# Designing a minibinder against a recombinase domain

This site on a recombinase domain-containing protein mixes hydrophobic side chains with basic residues and exposed backbone, spread over loops, strands and helices. A binder has to cover the nonpolar surface while giving partners to the polar groups it takes away from water.

Target sequence: MEDEIDKLKQENEKLKQEIEELKSKISDNNRGEIQKKGMMQKASKGNIMTRPAFGYKLENSKLIPAENFREVEEIFEEFLTTNISLTQLSKKHNFSVNGLKKILKNFTYIGKIKFNNQIHEGNHQPIISSTLFNHVQNKLEKIGIK

Starting minibinder, 65 residues: MTEAEARRIVREFPDDPEELLAYYRANFGEEDPDDRGDAPDNESQDDLNARLVLMEAMAEAEAAQ

Structure prediction before any mutation:
């Protein structure tokens, strides 16, 4: 009699664990269905493309320097060391002016990330030295780019 | 989203680039047409890792189509 009660308690605990596991799977499936419907409505007819930052490529889900990483170095150095305007530099490298501003401001290029208005070390290789980056930031500030 | 969560999603939808894109947009926002050098203004290391996992999986799923 007591052995049967203990056995039923053990089975009940196993069932509770299985129910919790199934609830987790059901919640994930419902989320997927909602996102699938939204994706089909949003994806139609658009140029929808995700890309890593210019000068990087993905390998094993990490950012590594792409073959064109030297063009990033050229952009930073040319902006700093010549009187080229943002408009001229963006046209030279086939960016919009806003796209070029984003490149010049991006902490990813010095191996860092921005989170909660603070700068942290990232887990990826830098392309630009912190010294070059900081000089470029100073120049951007001088010409009124925030 | 955590990197672990992103890898779980990729295992569930390895050949479905549209589903992976839906998860990407729900968690990281829509693509910017000028996004050739953009970094999100507020992205932890774990957020970045998750985003890169989904980006790679989408590219691989698209190539398999």
């Amino acid at each position: 009699m007591e052995d049967e009660i203990d056995k039923l308690k053990q089975e009940n605990e196993k069932l509770k664990q299985e129910i919790e596991e199934l609830k987790s799977k059901i919640s994930d499936n419902n989320r997927g269905e909602i996102q699938k419907k939204g994706m089909m409505q949003k994806a139609s007819k658009g140029n929808i493309m995700t890309r890593p930052a210019f000068g990087y490529k993905l390998e094993n889900s990490k950012l590594i320097p792409a073959e064109n990483f030297r063009e990033v170095e050229e952009i930073f150095e040319e902006f700093l060391t010549t009187n080229i305007s943002l408009t001229q530099l963006s046209k030279k490298h086939n960016f919009s002016v806003n796209g070029l501003k984003k490149i010049l401001k991006n902490f990813t290029y010095i191996g860092k990330i921005k989170f909660n208005n603070q700068i942290h070390e990232g887990n990826h290789q830098p392309i630009i030295s912190s010294t070059l980056f900081n000089h470029v930031q100073n120049k951007l500030e001088k010409i009124g780019i925030k | 989203m955590t990197e672990a969560e992103a890898r779980r999603i990729v295992r569930e939808f390895p050949d479905d680039p549209e589903e992976l894109l839906a998860y990407y947009r729900a968690n990281f926002g829509e693509e910017d047409p000028d996004d050739r050098g953009d970094a999100p203004d507020n992205e932890s290391q774990d957020d970045l890792n998750a985003r890169l996992v989904l980006m790679e999986a989408m590219a691989e799923a698209e190539a398999a189509q």

All structures and outcomes here come from computational prediction, and no affinity has been measured. Each design is made from, and compared with, the best one so far, called the reference. Substitutions are always in the binder.

## The binder's long loop and its flanking helices

N42W replaces a loop asparagine that lies against target Phe115 and hydrogen-bonds to the backbone of target Asn116. The substitution is predicted to diminish binding greatly. No reliable complex emerges, so the indole's contacts are unknown, but it may be too bulky for a spot that accommodates a small amide.

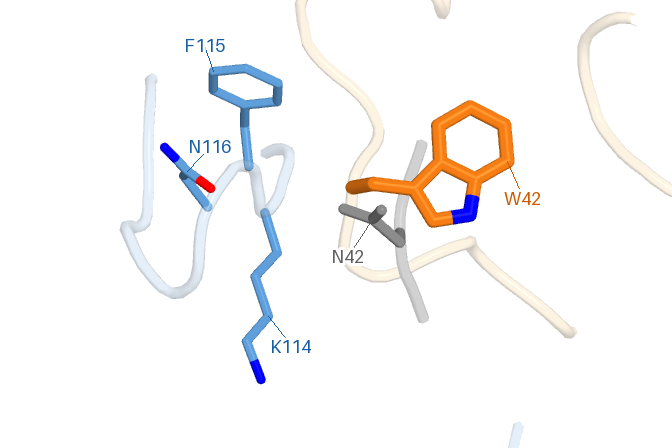
N42W near target Lys114, Phe115 and Asn116, with the old side chain gray, the new one orange and target residues blue. The close-ups each come from a single predicted structure, whose polar contacts are dashed; some don't hold up in repeat predictions, and the text doesn't count them.

E31P changes a loop glutamate that touches target Met49 and Thr50. It is predicted to boost binding greatly, and this design becomes the reference. Proline keeps only the Thr50 contact, the binder shifts, and its Arg36 leaves target Phe95 and gains a hydrogen bond to the backbone of target Pro52. Proline's restricted backbone may favor a loop shape that places Arg36 better.

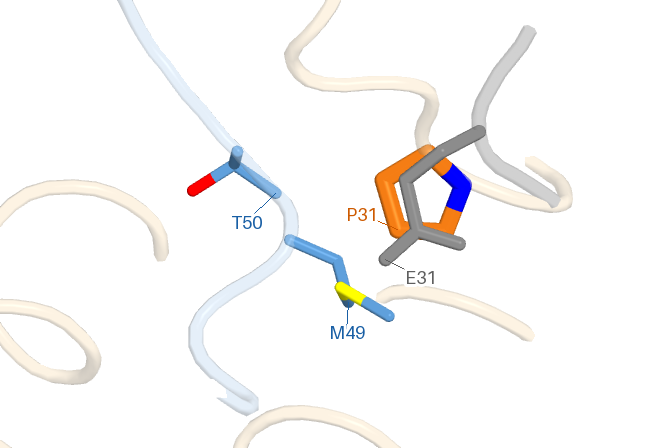
E31P beside target Met49 and Thr50, with the old binder laid onto the new pose.

R36W replaces that arginine, which also contacts target Arg51, despite their like charges, and target Phe54, with which it shares a backbone hydrogen bond. The change is predicted to diminish binding sharply. Tryptophan keeps those contacts and adds target Phe95, but loses the bond to Pro52. That bond may be worth more than relief from charge repulsion.

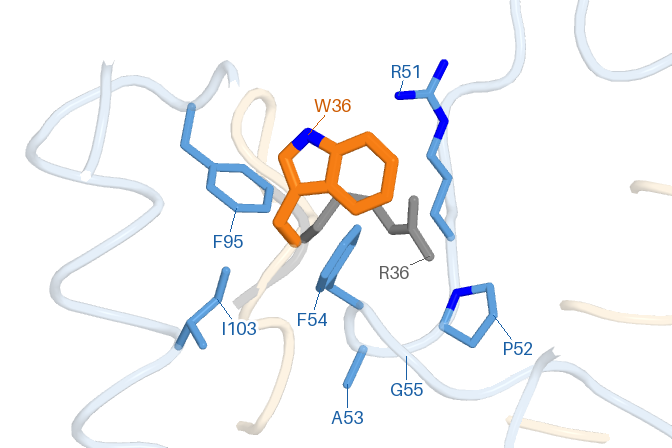
R36W among target Arg51, Pro52, Phe54 and Phe95.

R7V and D15L come together. Binder Arg7, in helix 1, only grazes target Asn60 and Ser61, while binder Asp15 has no stable contact. The pair is predicted to diminish binding greatly. Neither new residue holds a target contact, yet the binder moves and Arg36 loses its Pro52 bond. Contacts at the substituted positions do not explain this.

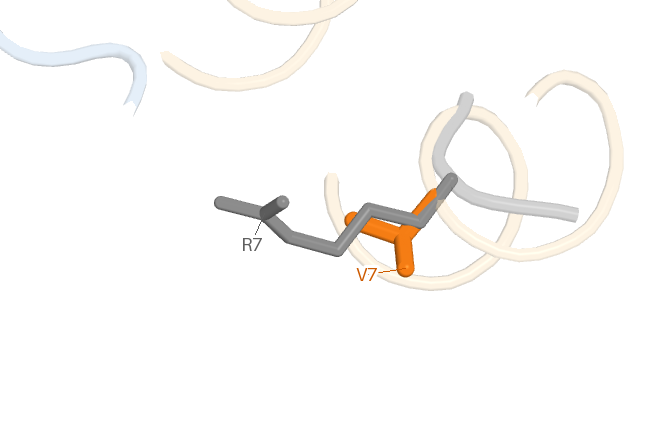
R7V, with the old binder laid onto the new pose and no target residue close enough to draw.

R36F returns to the arginine lying by target Arg51, Pro52 and Phe54. This design is predicted to diminish binding by a wide margin. In a shifted pose, phenylalanine touches target Arg51 and Phe95 but makes none of arginine's hydrogen bonds. Both aromatic results suggest that ring packing cannot replace arginine's polar interactions.

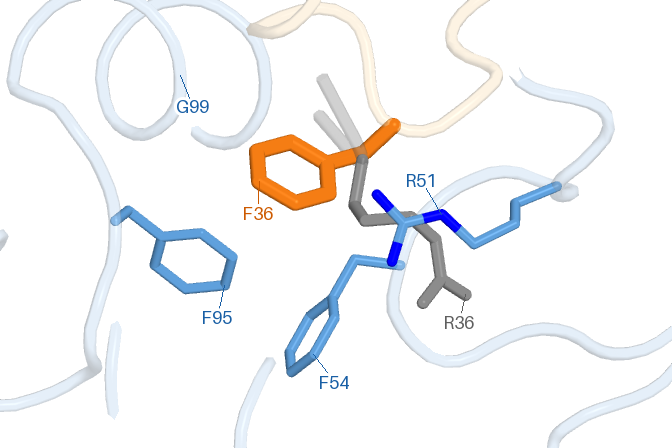
R36F near target Arg51, Phe54 and Phe95, with the old binder overlaid on the new pose.

In helix 3, A59T changes an alanine that brushes target Ile48, and E62W a glutamate hydrogen-bonded to the backbone of target Gly46. Together they are predicted to diminish binding. Threonine just reaches target Thr50, tryptophan rests on Gly46 without the hydrogen bond, and binder Arg36 trades its Pro52 bond for contact with target Phe95. The lost bonds may be responsible, though neither substitution is isolated.

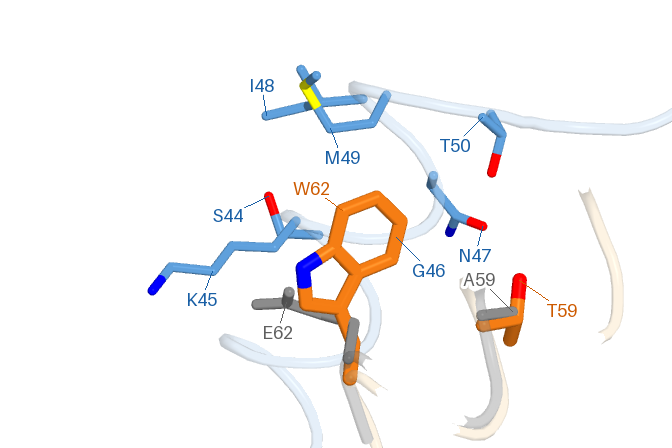
E62W and A59T near target Gly46, Ile48 and Thr50.

M55Y alters a helix 3 methionine nestled against target Thr50, Arg51 and Pro52. Tyrosine here is predicted to diminish binding severely. The binder cannot be placed with confidence, perhaps because a rigid ring cannot follow the surface as flexible methionine does.

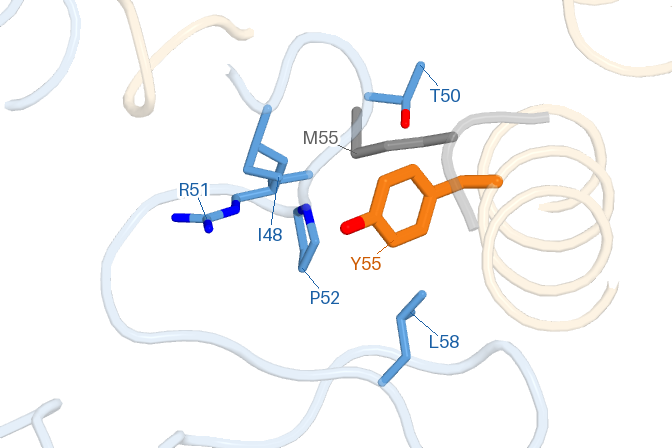
M55Y beside target Thr50, Arg51, Pro52 and Leu58.

P31E restores glutamate where proline touches target Thr50, while A39V enlarges a loop alanine in faint contact with target Asn106 and Thr108. The combination is predicted to diminish binding greatly. In a shifted pose, glutamate bonds to the backbone of target Arg51, valine meets target Arg51 and Ala53, and binder Arg36 loses its Arg51 packing and Pro52 bond. Removing proline probably contributes, although valine may also crowd the arginine.

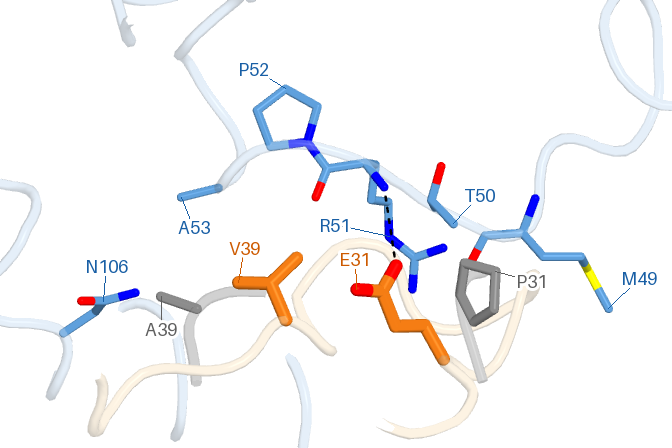
A39V and P31E near target Thr50, Arg51 and Ala53, with the old binder overlaid on the new pose.

## The target surface around Ile113 and Phe115

L48F and A59M both enlarge helix 3 residues. Binder Leu48 scarcely reaches target Ile113 and His124, and binder Ala59 only brushes target Ile48. This design is predicted to boost binding and becomes the reference, carrying E31P with it. Phenylalanine sits against target Leu63, Ile113 and His124, and methionine against target Pro52. Binder Gln45 also gains contact with Ile113, while binder Tyr24 leaves target Thr50. Fuller hydrophobic packing is the likely benefit, but the credit cannot be divided.

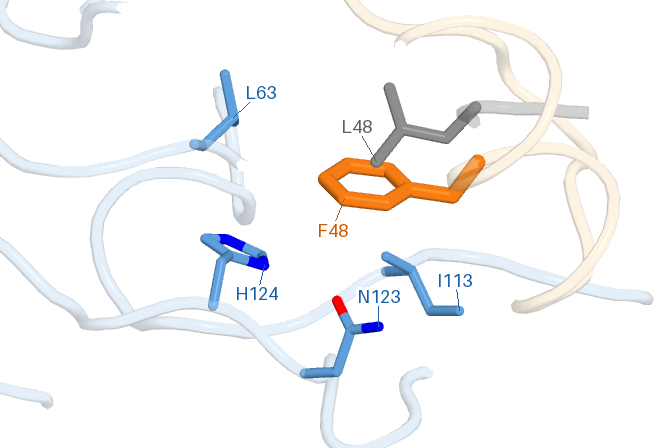
L48F among target Leu63, Ile113, Asn123 and His124.

F48Y adds a hydroxyl to the ring touching target Leu63, Ile113 and His124. The addition is predicted to diminish binding sharply. Tyrosine hydrogen-bonds to target His124 and the Gly122 backbone but leaves Leu63. Binder Gln45 loses its packing and backbone bond with target Asn123, and binder Leu52 loses target Lys62. Satisfying the hydroxyl seems to disturb the surrounding fit.

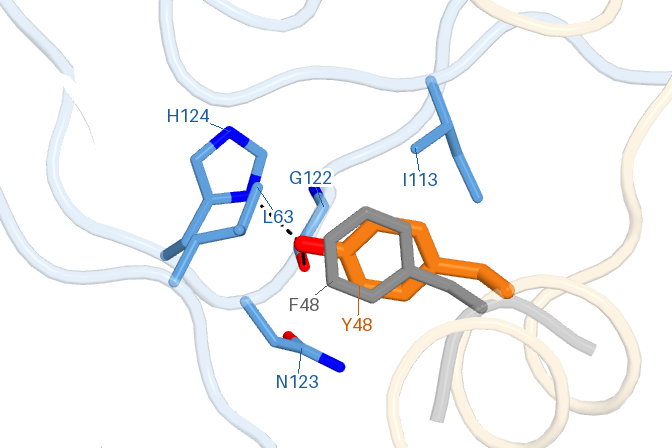
F48Y among target Leu63, Ile113, Gly122 and His124.

E43M changes a loop residue whose backbone pairs with that of target Lys114, and A63L a helix 3 residue with no lasting contact. The two are predicted to diminish binding. The backbone pairing survives, and leucine grazes target Ala43. Binder Asp38 exchanges target Lys102 for Ala53 and Asn106, and binder Leu52 loses target Lys62, suggesting an indirect effect.

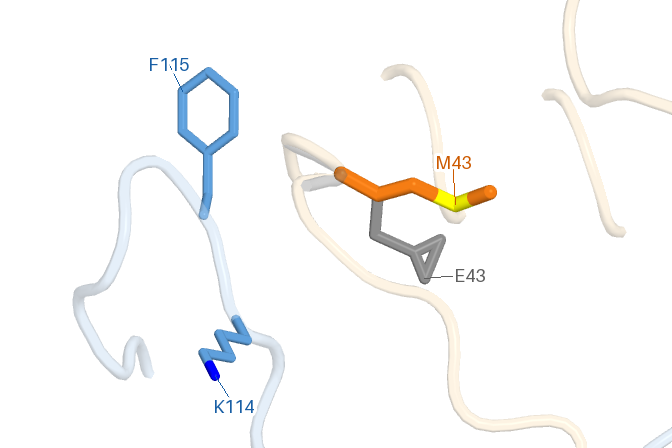
E43M beside target Lys114 and Phe115.

Q45Y replaces a loop glutamine that touches target Ile113 and hydrogen-bonds to both the backbone and side chain of target Asn123. It is predicted to diminish binding. Tyrosine retains only the Ile113 contact, and binder Leu52 loses target Lys62. An amide, able to donate and accept hydrogen bonds, probably matches Asn123 better.

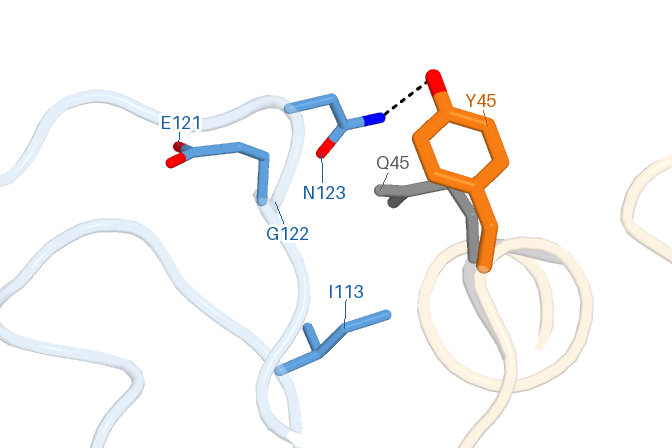
Q45Y near target Ile113, Glu121, Gly122 and Asn123.

S44D puts a charge on a loop position resting against target Phe115. This substitution is predicted to diminish binding greatly. Aspartate still touches the ring, but the pose changes, binder Asp35 loses its salt bridge to target Lys102, and binder Arg36 moves off target Arg51 toward Phe95 and Ile103. A carboxylate is costly to desolvate beside an aromatic ring, which may drive the shift.

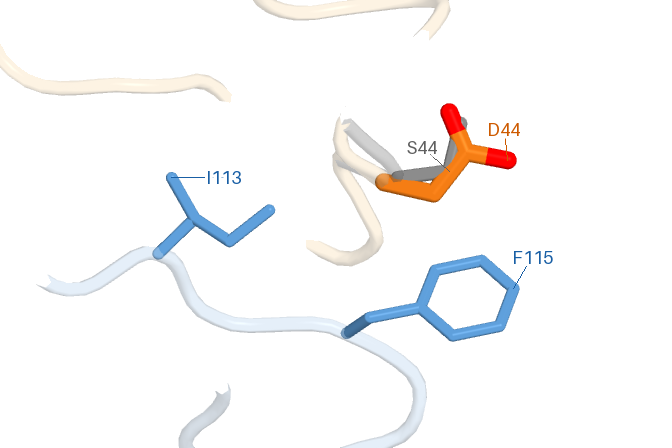
S44D next to target Ile113 and Phe115.

E43M now appears alone, at the residue backbone-paired with target Lys114. By itself it is predicted to diminish binding, so the earlier loss does not require A63L. The pairing persists, while binder Asp38 and Leu52 again lose packing with target Lys102 and Lys62, respectively. Glutamate's charge may suit this basic surface, although its direct contacts do not explain the preference.

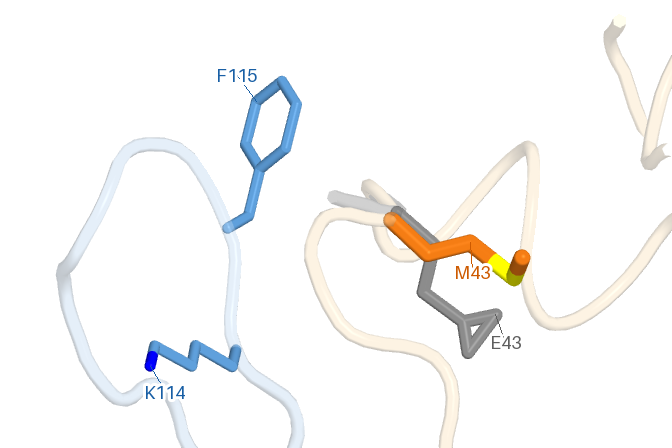
E43M alone, beside target Lys114 and Phe115.

## The target helix at Lys102

D35Y replaces a loop aspartate salt-bridged to target Lys102, and F48L reverts the ring lying on target Leu63, Ile113 and His124. The design is predicted to diminish binding severely. Tyrosine meets target Arg51 instead, leucine only skims Ile113 and His124, and the shifted binder loses the Arg36 bond to target Pro52. Both the missing salt bridge and the thinner packing could contribute.

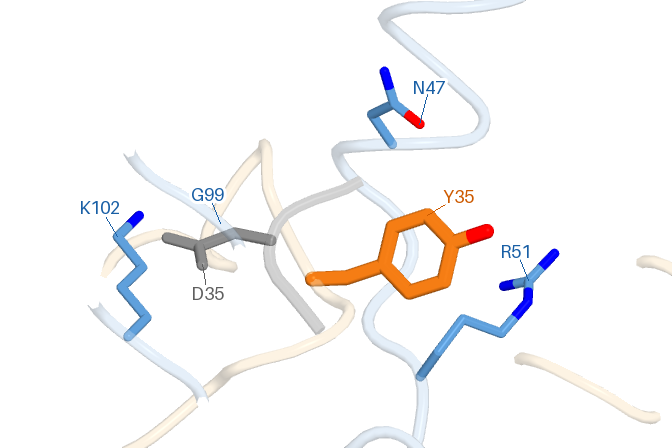
D35Y near target Arg51, Gly99 and Lys102.

G37Q changes a loop glycine whose backbone bonds to target Asn106, and N42F the asparagine engaging target Phe115 and the Asn116 backbone. Jointly they are predicted to diminish binding greatly. Glutamine touches target Lys102 and bonds to Asn106, while phenylalanine keeps Phe115 but lacks the Asn116 bond. The pose shifts, and binder Arg36 loses its Pro52 bond. The loop may need glycine's flexibility, asparagine's amide (as N42W also suggests), or both.

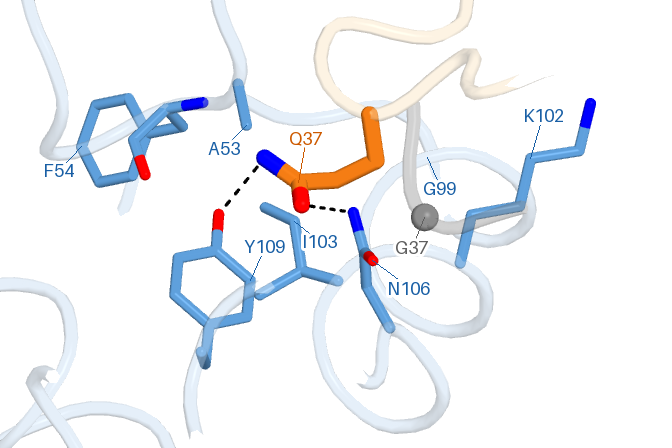
G37Q among target Phe54, Lys102, Ile103 and Asn106.

## The whole interface

The best design carries E31P, L48F and A59M. Relative to the start, these are predicted to boost binding greatly, and the interface is modelled with confidence.

Final sequence: MTEAEARRIVREFPDDPEELLAYYRANFGEPDPDDRGDAPDNESQDDFNARLVLMEAMMEAEAAQ

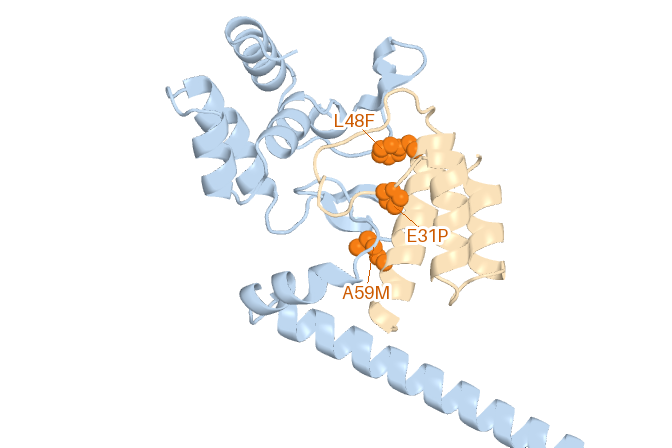
The final complex, with the target pale blue, the binder pale orange and side chains that differ from the start as orange spheres.

The predictions favor a polar binder loop beside a helix that supplies hydrophobic packing. In the loop, they favor proline at 31, arginine at 36 for the target's Pro52 and Phe54 backbone, and amides at 42 and 45 for target Asn116 and Asn123. They also favor keeping binder Glu43 and a small, neutral Ser44. Binder Asp35 and Asp38 pair with target Lys102, and binder Gly37 with target Asn106, though none is tested alone.

On helix 3, the favored set is Phe48 against target Leu63, Ile113 and His124, with flexible Met55 and Met59 around target Pro52. The predictions argue against aromatic replacements at binder positions 36, 42, 45 and 55, a ring hydroxyl at 48 and a negative charge at 44, even where these offer new contacts.